Single replacements in a minibinder against Plasmodiidae calmodulin

The target was calmodulin from Plasmodiidae.

Target sequence: MDKYKLSKERRTEIESIFNEFNKNKKGLDGKQLLHLLKSIGIYLNKNESAALLDECRVNGNLNLNNFYAIMQEFYYDENIGRLLLTSLQAHTRENAKTITFSKLKNLLMTLGTTVRLTEDEIDAFLNIELNANKNKEISFDDFIYKVLKE

Starting binder sequence: PSLLELQIMYANFYGSYEIFSRLFRRFMDENAGKGPEGSPTYKKMKAASDRFQADLRELERQIAAAEAAQ

Co-folded model of the target and the binder:
Amino acid sequence: MDKYKLSKERRTEIESIFNEFNKNKKGLDGKQLLHLLKSIGIYLNKNESAALLDECRVNGNLNLNNFYAIMQEFYYDENIGRLLLTSLQAHTRENAKTITFSKLKNLLMTLGTTVRLTEDEIDAFLNIELNANKNKEISFDDFIYKVLKE
Amino acid sequence: PSLLELQIMYANFYGSYEIFSRLFRRFMDENAGKGPEGSPTYKKMKAASDRFQADLRELERQIAAAEAAQ
Repeated sequence: MDKYKLSKERRTEIESIFNEFNKNKKGLDGKQLLHLLKSIGIYLNKNESAALLDECRVNGNLNLNNFYAIMQEFYYDENIGRLLLTSLQAHTRENAKTITFSKLKNLLMTLGTTVRLTEDEIDAFLNIELNANKNKEISFDDFIYKVLKE
Repeated sequence: PSLLELQIMYANFYGSYEIFSRLFRRFMDENAGKGPEGSPTYKKMKAASDRFQADLRELERQIAAAEAAQ
């Protein structure tokens, strides 16, 4: 699938949120930007977050135009990340941020109607692509990012 | 089902399809030069890929219909 473009409605919403964070008119620092991105459903992994913070540290605060350029690099459908998070939390608890390996595997095995992931496909993804550790819980952010960005 | 329920179903199934597609791409890469398109594994994965895409398109139609009804 190709990268999604930001819709006109989404851009208007993002501008409103950006302006709310940018009350002093000096642009957003990296921490503010990460908060903004997550609030609108854009999920960054640890490496992307670190790279963004470093860019802001080196080049200074970002204005709206700089922000739109970054959004085009990291965007996907504005609702999918939030909907996946909602689905994961429905199977754990409200405001949960992690899930056990076994519970995530069971959830993935139940998704679909005419076609579903096989147990072997789920195991391959969790063990190889996500590099999950059965002894540690899996971060929702890491899972959602891995599913949607790659 | 409600619009929200359809959207959640779509997001979940989209995620399953992305997981599947990555594994299918890995299979093709690992077997490049060995004629993987002729294997029983390829035929199964291609059929599953076609079904994933068809189901996603159906959910898209249902979401569009639900949006229009609002």

Every structure and outcome described here was predicted by computation, and none was measured.

The first mutant, p.Tyr14Glu, ranked far worse than the starting design, which remained the reference, meaning the best design so far and the parent of the next mutant. Tyr14, in the binder's first helix, had rested against target Ile80 and Leu148. With glutamate there, the binder could not be placed reliably. A likely reason is that a charged group is costly to bury among hydrocarbon side chains, which cannot replace the water it loses.

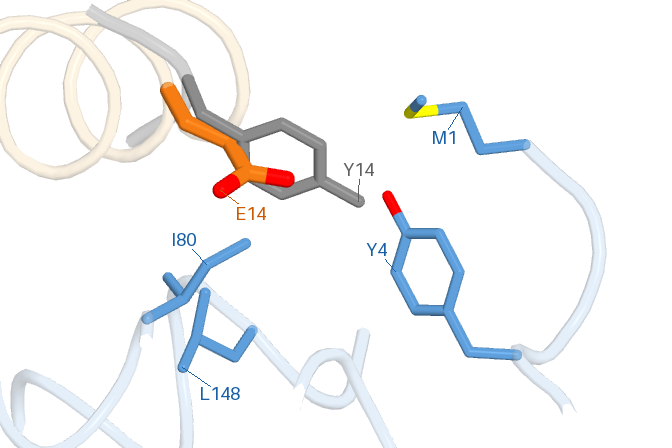
The p.Tyr14Glu mutant laid onto the reference pose near target Met1, Tyr4, Ile80 and Leu148, with the old side chain gray, the new one orange and target residues blue. These views use one predicted model apiece and draw its polar contacts as dashes; the text goes by what most predictions agree on, which may be fewer bonds.

With p.Arg22His, also in the first helix, the modelled interface improved, and this mutant became the reference. Arginine had lain against target Glu129 and Glu150 and hydrogen-bonded to the backbone of Lys146 and Glu150. Histidine met target Phe125 and Glu150 and bonded to the backbone of Lys146 and Val147. Its compact ring may have helped by combining aromatic packing with hydrogen bonding, although binder Gln7 loosened from target Leu83.

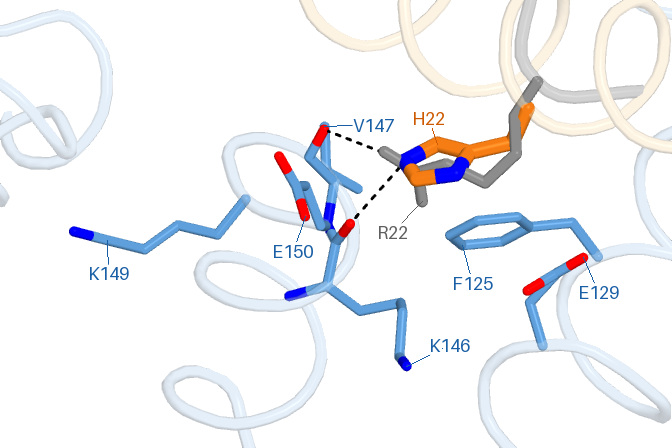
The p.Arg22His replacement with target Phe125, Glu129, Lys146, Val147, Lys149 and Glu150.

The replacement p.Ala11Val was expected to reduce affinity greatly and was dropped. Ala11, in the first helix, had fitted against target Ile80 and Leu83, whereas the valine mutant had no dependable binding arrangement. Both side chains are hydrophobic, so shape may have been the problem: valine branches next to the backbone, needs more room and suits a helix less well.

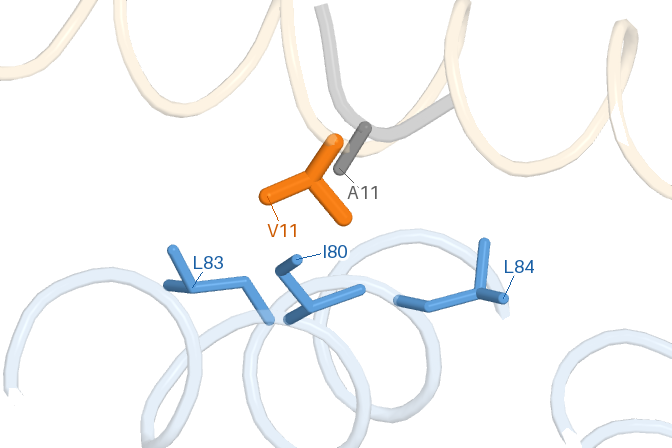
The p.Ala11Val replacement beside target Ile80, Leu83 and Leu84.

Mutant p.Gln7Ile was far inferior by the score, leaving the reference unchanged. Gln7, early in the first helix, had only grazed target Glu78 and Leu83, yet with isoleucine the binder's placement became uncertain. Such faint contacts did not explain so large an effect.

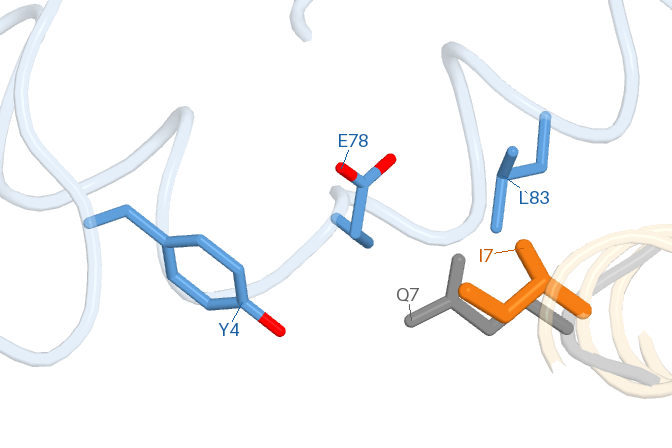
The p.Gln7Ile mutant laid onto the reference pose near target Tyr4, Glu78 and Leu83.

Next, p.His22Lys ranked about level with the reference, so histidine stayed. Lysine kept the contact with target Phe125 and the hydrogen bond to the Val147 backbone. It leaned on Val147 in place of Glu150 and bonded to the backbone of Lys149 in place of Lys146. A ring was apparently not essential, provided the side chain could reach Phe125 and offer a hydrogen bond to the nearby backbone.

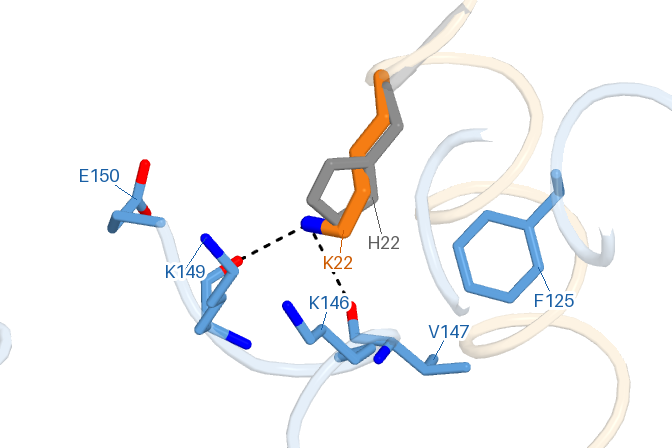
The p.His22Lys replacement with target Phe125, Lys146, Val147, Lys149 and Glu150.

The modelled interface deteriorated severely with p.Ser16Pro, which was discarded. Ser16 had sat against target Leu117, and the proline mutant gave no trustworthy complex. Proline lacks the backbone amide hydrogen that a helix uses to hold itself together, so it probably distorted the middle of the first helix, which supplied most of the interface.

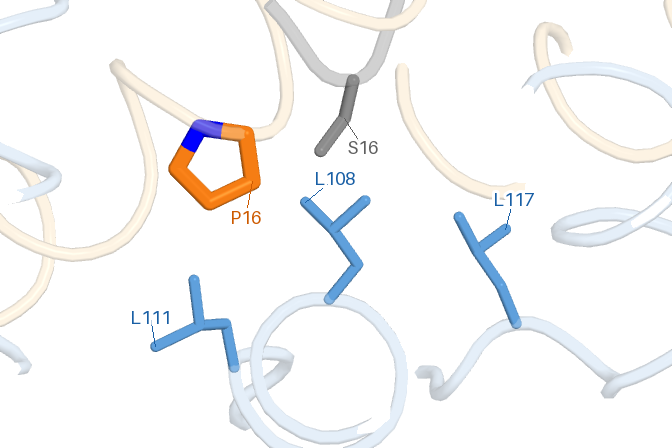
The p.Ser16Pro replacement near target Leu108, Leu111 and Leu117.

In the second helix, p.Asp55Ala was expected to give a much weaker binder and was not kept. Asp55 had both touched and hydrogen-bonded to Thr114 in a target loop. Alanine's methyl group cannot form such a bond, and the mutant had no well-defined position on the target. This suggested that the aspartate helped anchor the second helix.

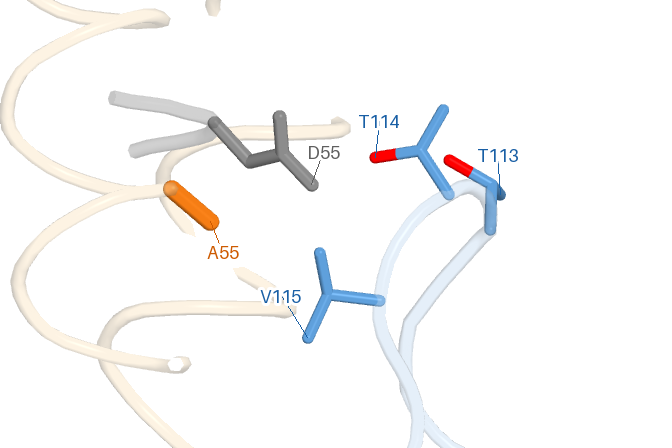
The p.Asp55Ala replacement beside target Thr113, Thr114 and Val115.

One helical turn away, p.Arg51Asn ranked worse, and arginine was retained. Asparagine still touched target Val115, as arginine had, but the binder shifted. Binder Phe13, Tyr14 and Ile19 gained contacts with target Leu111, Leu83 and Leu84, respectively. Meanwhile binder Ala11 left target Leu83, and binder Asn12 lost both its hydrogen bond to Ser87 and its contact with Leu111. The cost seemed to lie in this rearrangement, away from the replaced residue.

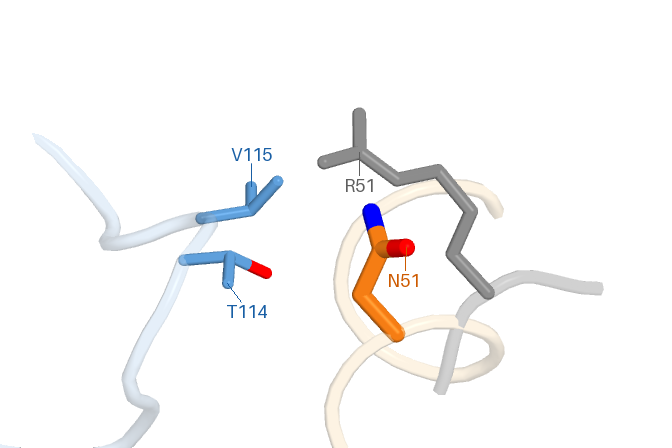
The p.Arg51Asn replacement beside target Thr114 and Val115.

Mutant p.Arg26Gly ranked far worse and was set aside. Arg26, in the first helix, had formed a salt bridge with target Glu129, and with glycine no reliable complex emerged. Glycine removes the charge pairing and also makes a helix more flexible, and either could have contributed.

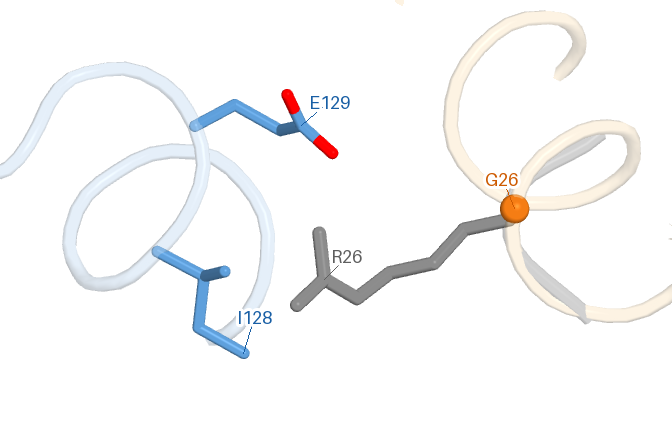
The p.Arg26Gly mutant laid onto the reference pose near target Ile128 and Glu129.

The first-helix replacement p.Asn12Glu was expected to enhance affinity, and it joined His22 in the reference. Glutamate preserved asparagine's hydrogen bond to target Ser87 and its contact with Leu111, while also settling against Ser87. Its extra methylene group may have allowed a closer fit, and a carboxylate is a good acceptor for a serine hydroxyl.

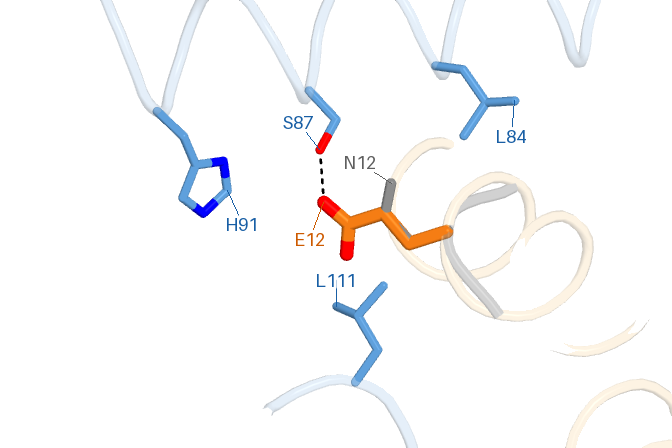
The p.Asn12Glu replacement with target Leu84, Ser87, His91 and Leu111.

Against this reference, p.Arg51Glu was far inferior by the score and was rejected. The contact with target Val115 survived, but the binder moved. Binder Phe13 gained target Leu111, and binder Lys44 and Met45 reached target Glu121 and Phe125, while binder Ala11 came away from Ile80, Leu83 and Leu84. Both replacements of Arg51 thus disturbed the first helix's seating, suggesting that arginine's length or positive charge helped orient the whole binder.

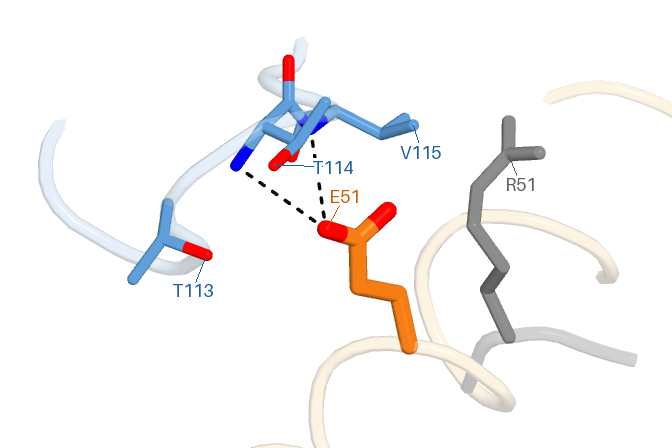
The p.Arg51Glu replacement beside target Thr113, Thr114 and Val115.

Mutant p.Ala48Lys was superior by the score and became the reference, with Glu12 and His22 carried along. Ala48, in the second helix, had scarcely reached target Val115. Lysine lay against that valine, hydrogen-bonded to the backbone of Arg116 and formed a salt bridge with Glu121. The gain plausibly drew on both parts of lysine, a hydrocarbon stem for packing and a charged tip for polar partners.

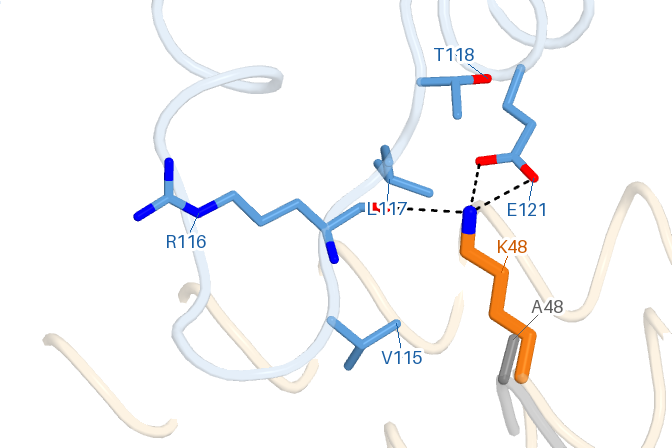
The p.Ala48Lys replacement with target Val115, Arg116, Leu117, Thr118 and Glu121.

Predicted affinity was essentially unchanged by p.Phe20Trp, so phenylalanine remained. Either ring, projecting from the first helix, rested against target Glu121, whose side chain has a nonpolar stretch below its charge. The larger ring was accommodated but found no new partner.

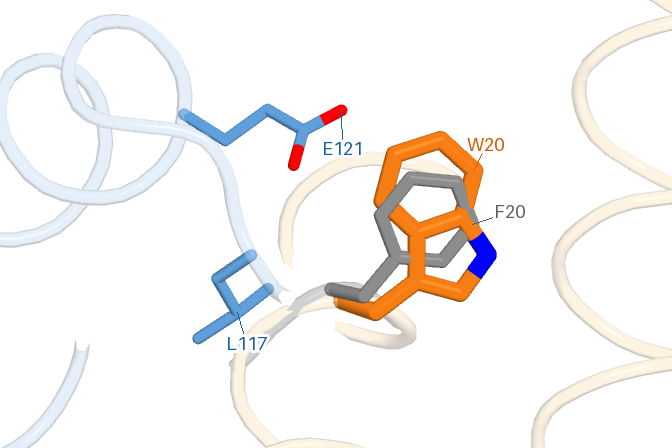
The p.Phe20Trp replacement near target Leu117 and Glu121.

With p.Glu18Tyr the modelled interface deteriorated, and the reference stood. Glu18, in the first helix, had touched target Val147, and tyrosine extended this to Leu148 and Glu150. However, binder Tyr14 lost target Leu148, and binder His22 lost its hydrogen bond to the Val147 backbone. The bulky ring may have made its contacts at the expense of more useful ones nearby.

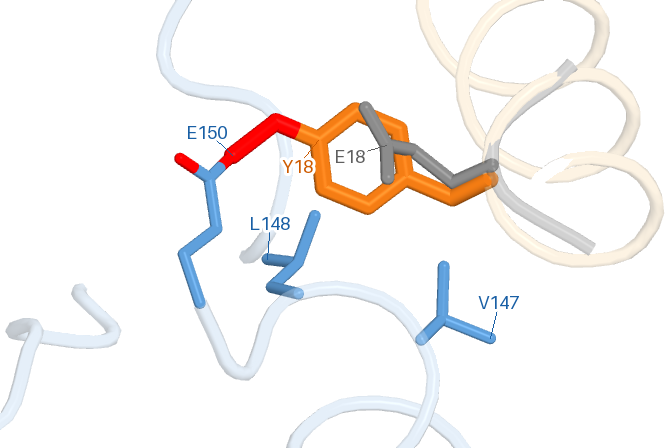
The p.Glu18Tyr replacement beside target Val147, Leu148 and Glu150.

Mutant p.Tyr10Leu ranked about the same as the reference and was not adopted. Tyr10, in the first helix, had leaned on target Ile80, whereas leucine made no lasting contact with the target. That tyrosine contact therefore appeared to contribute little.

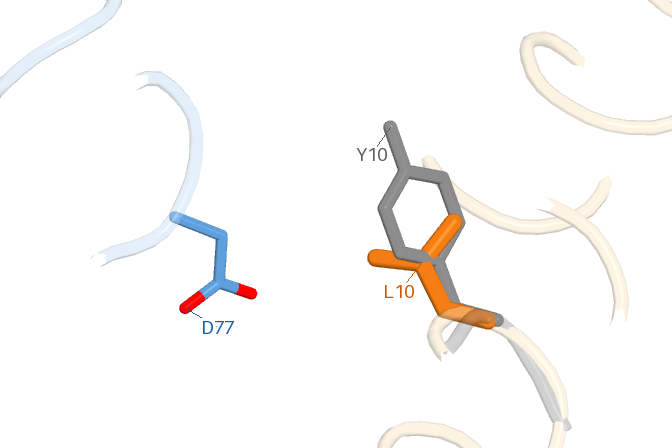
The p.Tyr10Leu replacement near target Asp77, with the reference binder laid onto the mutant's pose.

At the binder's C-terminus, p.Gln70Leu made no appreciable difference by the score, and glutamine stayed. Neither side chain engaged the target consistently, as would be expected of a position outside the interface.

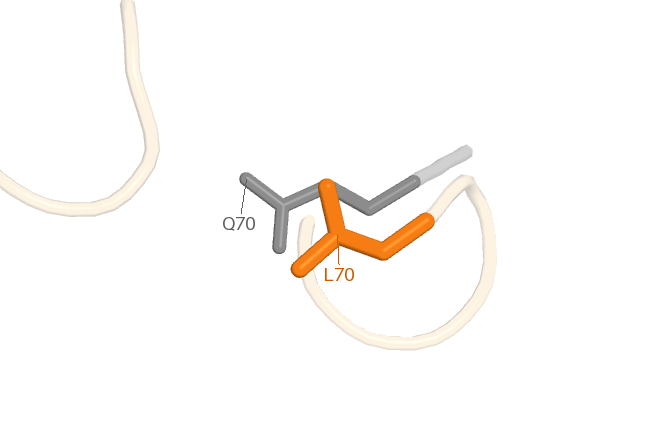
The p.Gln70Leu replacement, with no target residue close enough to be drawn.

The second-helix replacement p.Phe52Tyr was expected to leave affinity much as it was, and it was not carried forward. Phenylalanine had nestled against target Val115 and Leu117. Tyrosine kept Val115 but exchanged the packing against Leu117 for a hydrogen bond to its backbone. The gain and loss may have cancelled, since a hydroxyl must give up bonds to water to make one at an interface.

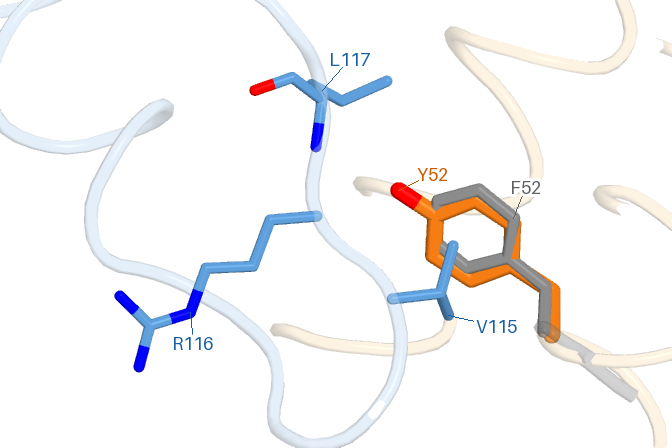
The p.Phe52Tyr replacement beside target Val115, Arg116 and Leu117.

Mutant p.Phe20Val was expected to be a weaker binder, and Phe20 was kept. Valine lost the contact with target Glu121 and only brushed Leu117. New packing of binder Lys48 against target Glu121, and of binder Phe52 against target Arg116, evidently did not compensate. Since tryptophan had been tolerated, this position seemed to need a large, perhaps aromatic, side chain.

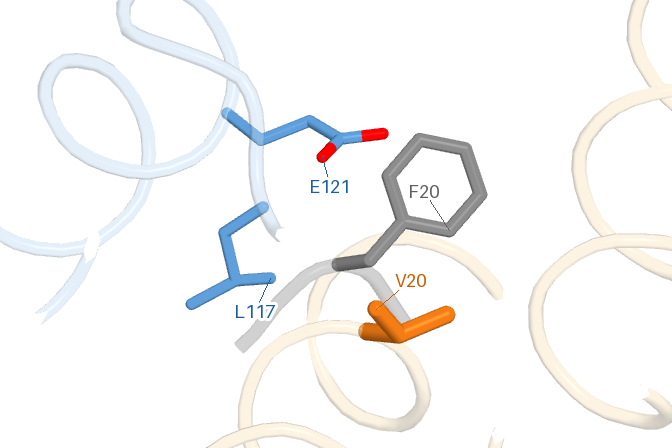
The p.Phe20Val replacement near target Leu117 and Glu121.

The best design overall combined p.Asn12Glu, p.Arg22His and p.Ala48Lys. It ranked far better than the start, and its interface was predicted with confidence.

Final binder sequence: PSLLELQIMYAEFYGSYEIFSHLFRRFMDENAGKGPEGSPTYKKMKAKSDRFQADLRELERQIAAAEAAQ

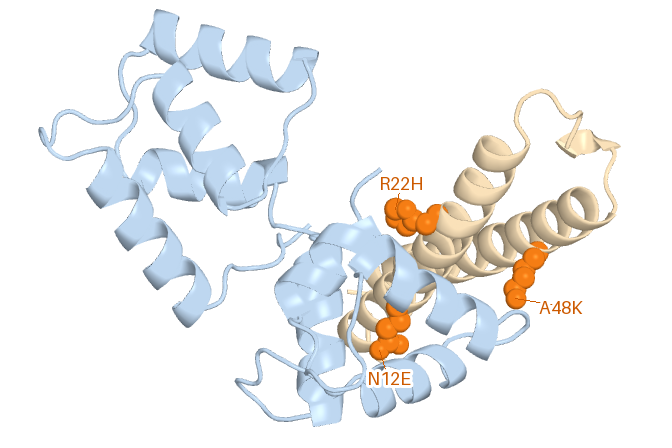
The whole final complex, with the target pale blue, the binder pale orange and the side chains that differ from the start as orange spheres.

Taken together, the predictions favored a first helix that presented well-fitted nonpolar groups to calmodulin's hydrophobic surface. In the final model, small Ala11 sat against target Ile80, Leu83 and Leu84, aromatic Tyr14 against Leu148, and the large ring of Phe20 against the side of Glu121. Binder Ile19 lay among target Leu108, Leu117, Phe125, Phe143 and Val147, although no mutant tested it. Around these, the favored polar residues were glutamate at binder position 12, for target Ser87, and histidine or lysine at 22, for target Phe125 and the backbone near Val147. Arginine was much preferred to glycine at 26, though in the final model it rested on target Ile128 without the earlier salt bridge.

On the second helix, the predictions favored holding the target loop from Thr113 to Leu117 with lysine at 48, which also paired with target Glu121, arginine at 51, phenylalanine or tyrosine at 52, and a hydrogen-bonding aspartate at 55. Binder positions 10 and 70 tolerated leucine without benefit. The changes to avoid, by these predictions, were helix-disrupting residues at 16 and 26, beta-branched residues at 7, 11 and 20, a negative charge at 14 or 51, asparagine at 51, a bulky ring at 18 and the loss of the polar side chain at 55.